Target, the ribonuclease P protein component from the Parcubacteria group: MLAKKYRLPVHKIFKIRGRTSGNNYFSVKITGNTLGFNRFGAVIGAKVSKKAVVRNKLRRLIFNTVRQNYKNMESPSGLDVLIIMKPAAVNLSEQEIKNLIIGALQRYVQ

Starting design, a 94-residue minibinder: QKKDKEDFKIIKKTYKTARKKYNNPGKGSPEEIDDLFQSAYYFLVVDGDENGAPPDDDDDDDDDDDNVEINRKIYKWMLKRLEKKLKKLEKKLQ

Here is the predicted structure of the unmutated complex.
Amino acid sequence: MLAKKYRLPVHKIFKIRGRTSGNNYFSVKITGNTLGFNRFGAVIGAKVSKKAVVRNKLRRLIFNTVRQNYKNMESPSGLDVLIIMKPAAVNLSEQEIKNLIIGALQRYVQ
Amino acid sequence: QKKDKEDFKIIKKTYKTARKKYNNPGKGSPEEIDDLFQSAYYFLVVDGDENGAPPDDDDDDDDDDDNVEINRKIYKWMLKRLEKKLKKLEKKLQ
């Protein structure tokens, strides 16, 4: 599980207003911070699943994928990164979701 | 139509939850609060045309008594924005 230090507090997600990148399945919003390390948030809209258990599982999947595949969390110019799962992703397998997140990290987060 | 009806139902639930938090700002499980903020973010920022930000005061992120008052300001902002979204959807469904 991604360490709490590297997770965006949920009440601060509305401050993430920077550039938006993505595809039909995911959006990524990125804003600079002054912390010296990167933070990641995950938004799973209620339209993806009506069940909070499923949304929480998908959030954990995203955070674990970041932990496993994004190694440089410390940066003098830290980034706050919000990953947003769109409803079109509802039918994707767990492995397809992981692959898309890995691709998004590589393309948009260095 | 069916998509708009589903959106209306979910946003109305989100509005009711935000009103509950506005009225009782110290209550609720972390999961309930997390779901509220994520749903509101999705409908107001991702799926919305509005560019407004909630009230932000860095002092309110400290362990002061003002944290309760700032949380009420955020919930009030959510309620106003969610109400606008519900009114727009209600007109589309008529």

The target site combines a hydrophobic patch (V10, I13, F14, V43, L82, I84), exposed backbone around I44, and a positively charged rim (K15, R17, K47, R55, R59). Binder helix 2 lies across it. All structures and changes in binding here are computer predictions, not measurements. Each step mutates the template, the best binder so far.

## Step 1

What does D34Q do to the starting design?

Result: It ranks about level, and the template stays. This helix 2 position trades its salt bridge to target R59 for a hydrogen bond and packing against target V10 and R59, apparently an even exchange.

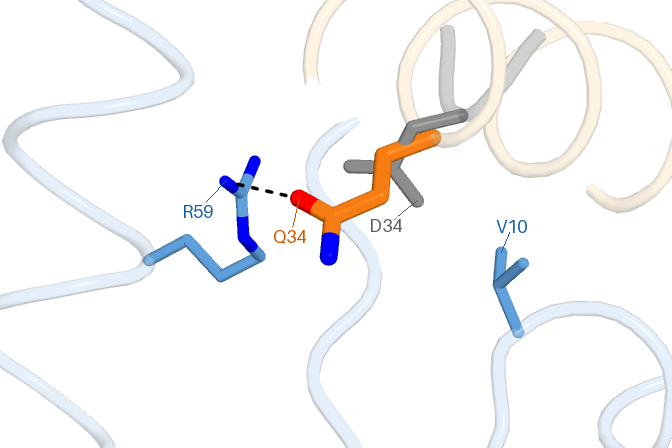
D34Q beside target V10 and R59, with the old side chain gray, the new one orange and target residues blue. Here and below, any dashes link polar atoms that lie close in one sampled model; only those that persist from model to model count as bonds in the text.

## Step 2

How does D7E + D35L + Q38K + N51Q fare?

Result: It ranks far lower and is dropped. No reliable pose emerges. Leucine cannot keep binder D35's salt bridge to target R55, and Q38K puts a positive charge near target R59. Either could be costly.

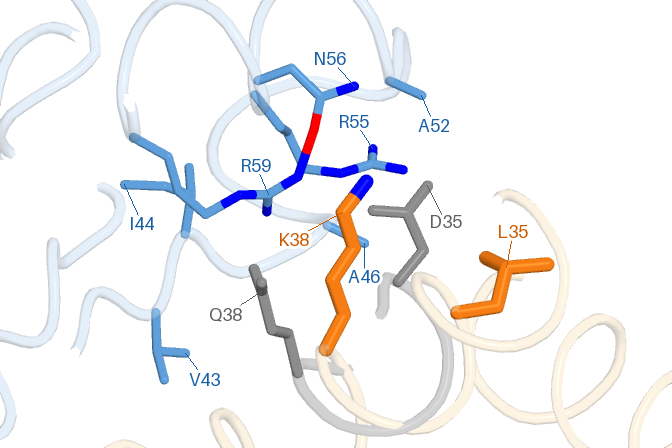
Q38K and D35L laid onto the earlier pose, near target I44, R55 and R59.

## Step 3

What follows from D35E + Y41I + Y42V + V46L, all in helix 2?

Result: The rank barely moves, so the template stands. Binder E35 preserves the salt bridge to target R55. The smaller binder I41 keeps target I13 and F14 but loses K29, V43, L82 and I84. The pose shifts, and a new backbone hydrogen bond between binder S39 and target A46 may compensate.

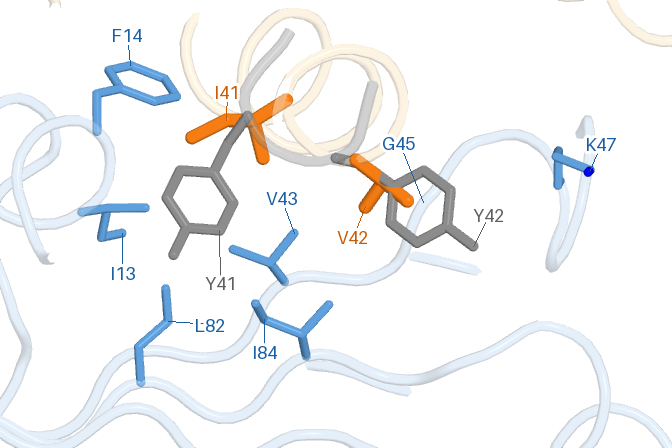
Y41I and Y42V with target I13, F14, G45 and I84.

## Step 4

Does the loop mutation P54L change the ranking?

Result: Hardly, and it is not kept. Leucine rests on target F14, as proline did, and also reaches target K15, which loses its salt bridge to binder D56. The changes appear to cancel.

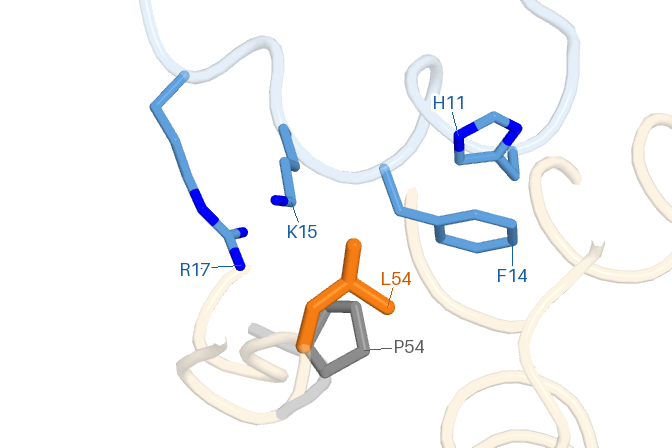
P54L beside target F14 and K15.

## Step 5

How does D7Y + V46L + P54I + D61Y compare?

Result: It underperforms in silico and is discarded. Its placement is uncertain, leaving the cause open, though D7Y removes the helix 1 charge that paired with target K47.

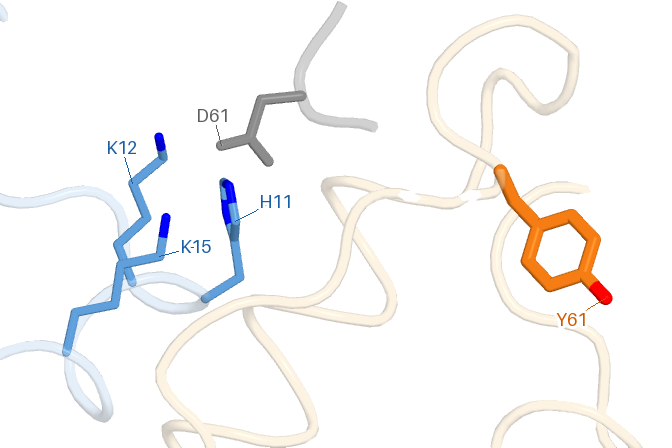
D61Y laid onto the earlier pose, near target H11, K12 and K15.

## Step 6

Where does F8Y + G52A + A53L + M78Q rank?

Result: Roughly alongside the template, which remains. Binder position 52 loses its backbone hydrogen bond to target R17, while binder L53 now leans against that arginine. In helix 3, glutamine meets target F14 as methionine did, and binder position 8 still lacks a lasting contact.

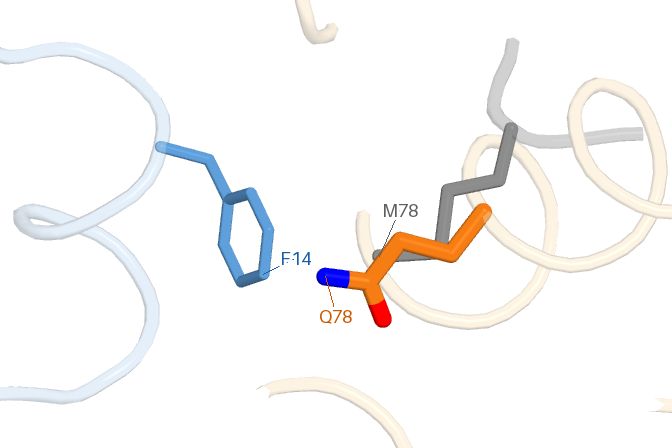
M78Q beside target F14.

## Step 7

What does D61L do in the binder's acidic loop?

Result: The rank is essentially unchanged, as is the template. Aspartate had no stable partner and leucine only grazes target K15, suggesting a peripheral position.

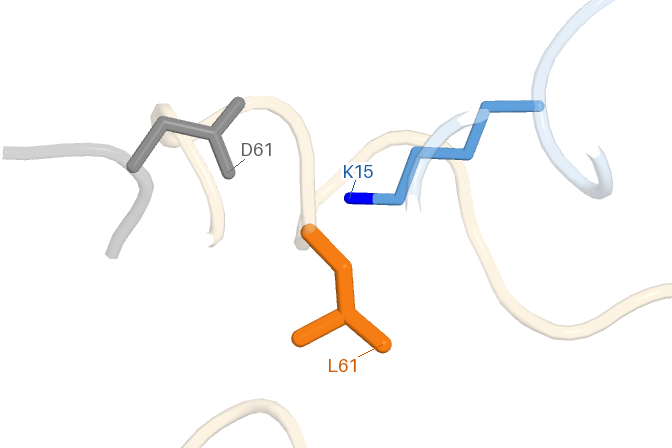
D61L near target K15, with the old binder laid onto the new pose.

## Step 8

What comes of S39A + Y41F + F43K + D56G?

Result: It underperforms heavily in silico and is rejected. With no dependable pose, charge is one possible explanation: F43K sets a lysine beside target K47, and D56G removes the acid paired with target K15. Binder positions 39 and 41 also lose their hydroxyls.

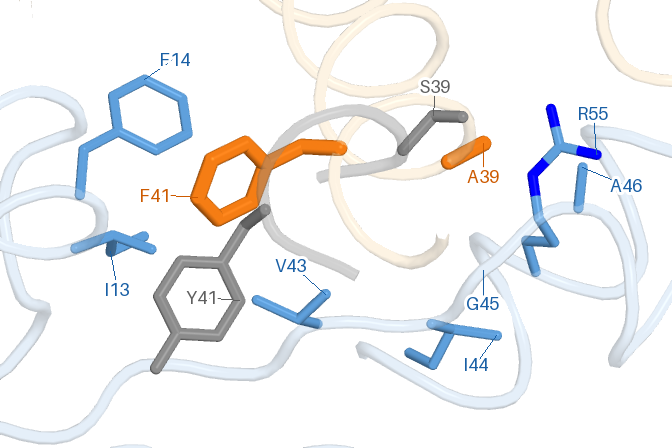
Y41F and S39A with target I13, F14, V43 and A46.

## Step 9

How does D35Y fare alone?

Result: It ranks lower and is set aside. The new contacts are uncertain, but a bulky, neutral ring cannot replace the salt bridge to target R55. Since glutamate was tolerated in step 3, negative charge probably matters here.

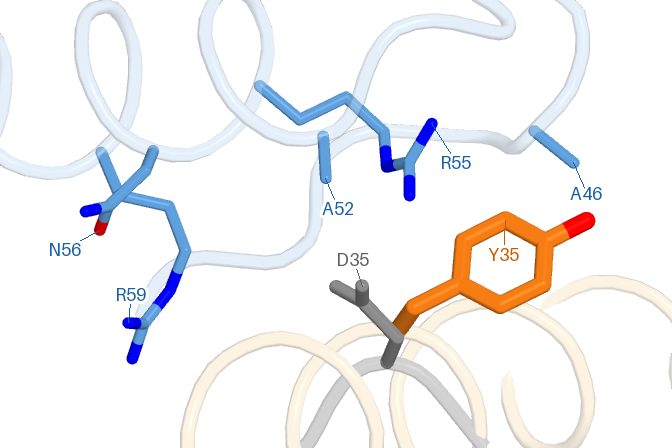
D35Y near target R55, N56 and R59.

## Step 10

What is the effect of S39D in helix 2?

Result: It outperforms the starting design in silico and becomes the template. Serine only brushed target A46, whereas aspartate hydrogen-bonds to its backbone. A carboxylate is a good acceptor and suits the positive surroundings, which may outweigh the lost salt bridges from binder D34 and D56 to target R59 and K15.

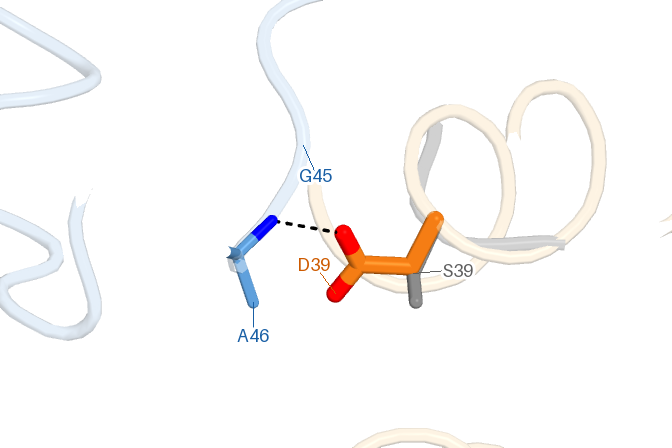
S39D beside target G45 and A46.

## Step 11

With S39D in place, how does Y41R + Y42W + P54I + D62N do?

Result: It ranks far below the template and is dropped. It cannot be placed with confidence. Y41R introduces a charge where tyrosine sat in the target's hydrophobic patch, a plausible cause that this combination does not isolate.

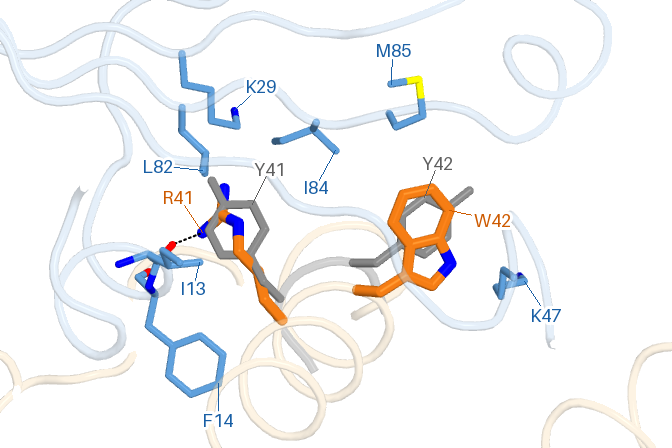
Y41R and Y42W with target F14, K29, K47 and I84.

## Step 12

What happens with I10W + Q38E + A40S + G52N?

Result: It underperforms by a wide margin in silico, so the template holds. The pose is unresolved. Q38E removes an amide that can donate a hydrogen bond to the target's I44 backbone, and I10W may crowd target A46 and K47.

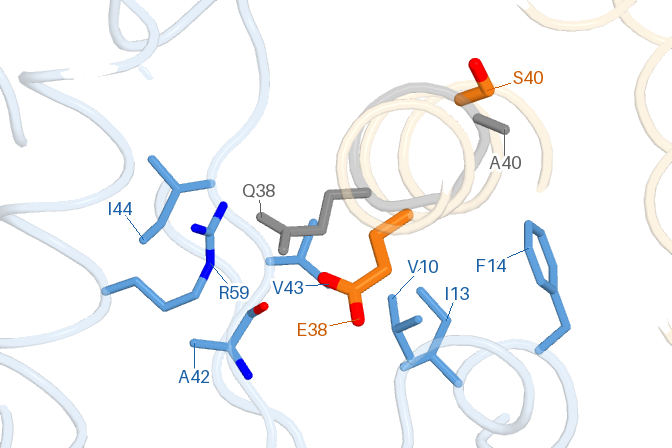
Q38E and A40S laid onto the earlier pose, near target F14, V43, I44 and R59.

## Step 13

Where does D34Q + Q38S + G52L + D61L rank?

Result: Far higher, and all four mutations enter the template. Binder S38 keeps the hydrogen bond to the target's I44 backbone and now also packs against that residue, perhaps because a short side chain lets helix 2 settle closer. Binder Q34 adds contact with target R59, and binder L52 retains the backbone bond to target R17. Binder E31 and F37 also reach target N56 and I13, respectively. D34Q and D61L were each neutral on the starting design, hinting at Q38S, G52L or a joint effect.

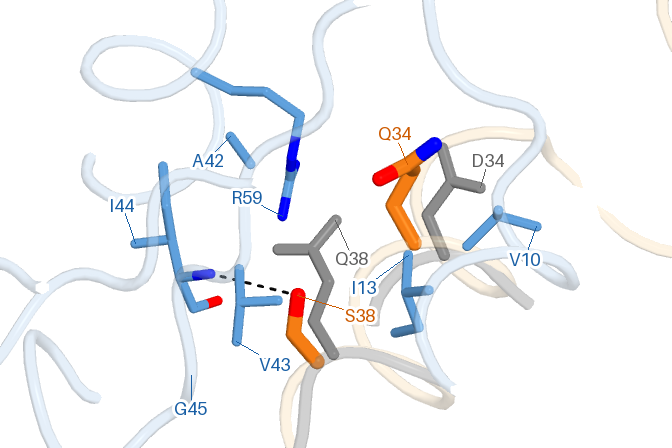
Q38S and D34Q with target V10, V43, I44 and R59.

## Step 14

How does D59E + D62S + D65E + N71M compare with this template?

Result: It ranks higher and is carried forward whole. None of these positions had a stable contact before. In the binder loop, the S62 backbone now hydrogen-bonds to target H11, while the longer E65 lies against target P9 and bonds to the target's V10 backbone. Binder M71, in helix 3, meets target H11, and binder E59 stays unengaged. The broader footprint may explain the gain.

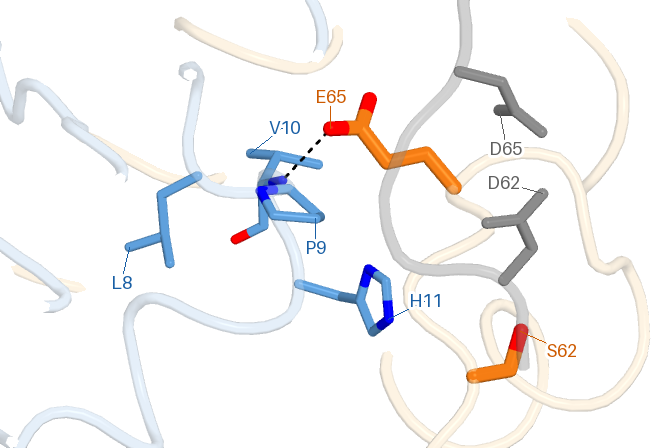
D65E and D62S near target P9, V10 and H11, with the old binder laid onto the new pose.

## Step 15

What does I33V do in helix 2?

Result: It roughly ties with the template and is not adopted. Both side chains touch target V10, so isoleucine's extra carbon seems dispensable.

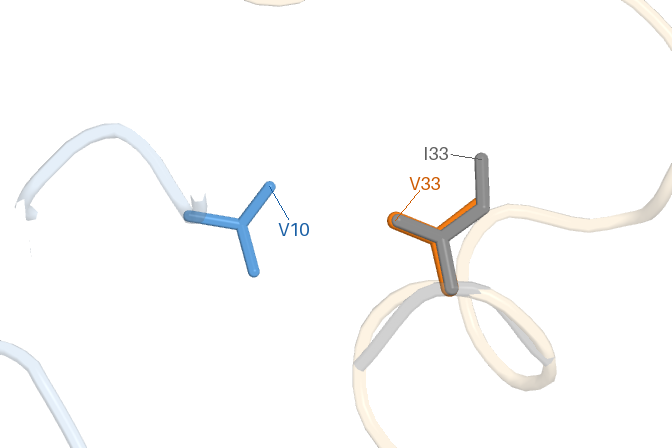
I33V beside target V10.

## Step 16

How does D7Q + E31T + D35T + F37L fare?

Result: It ranks much lower and is discarded. D7Q gives up the salt bridge to target K47, and D35T exchanges those to target R55 and R59 for a hydrogen bond to target N56, which binder T31 still touches. F37L keeps target V10 and F14 but loses H11 and I13. Lost charge pairing and thinner packing may both contribute.

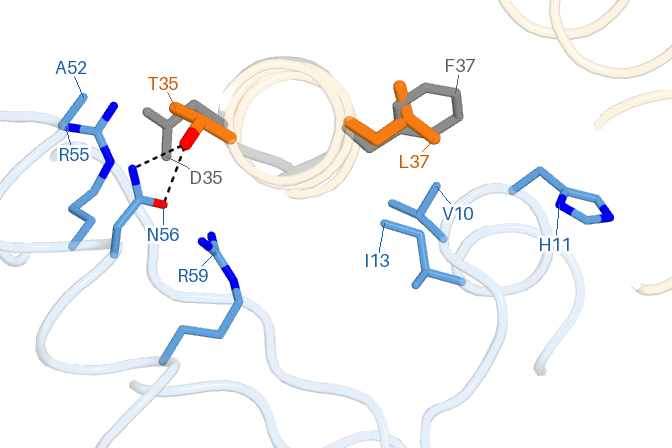
F37L and D35T with target V10, H11, R55, N56 and R59.

## The final design

The best design comes from step 14 and ranks far above the start, with a confidently predicted interface. It carries D34Q + Q38S + S39D + G52L + D59E + D61L + D62S + D65E + N71M.

Final sequence: QKKDKEDFKIIKKTYKTARKKYNNPGKGSPEEIQDLFSDAYYFLVVDGDENLAPPDDDEDLSDDEDNVEIMRKIYKWMLKRLEKKLKKLEKKLQ

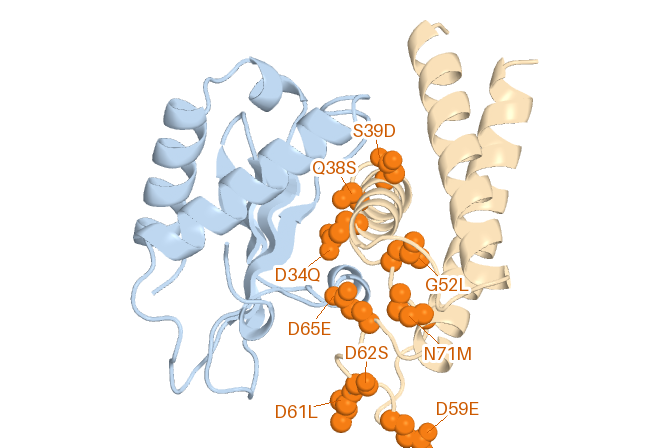
The final complex, with the target pale blue, the binder pale orange and side chains that differ from the start as orange spheres.

The predictions favor an interface carried by binder helix 2, with hydrophobic side chains at 37 and 41 covering the patch around target F14. Both are aromatic in the best design, although I41 is tolerated in one combination. Short polar side chains, binder S38 and D39, suit the target backbone at I44 and A46.

Along the rim, they favor an acid at binder position 35 facing target R55 and R59, and the best design keeps D7 and D56 for target K47 and K15. Binder S62, E65 and M71 together extend hydrogen bonding and packing to target P9, V10 and H11.

The clearest thing to avoid is replacing the acid at binder 35 with a bulky neutral residue. Charges at binder 38, positive residues at 41 or 43, and a smaller side chain at 37 also look unfavorable, though each appears only alongside other mutations.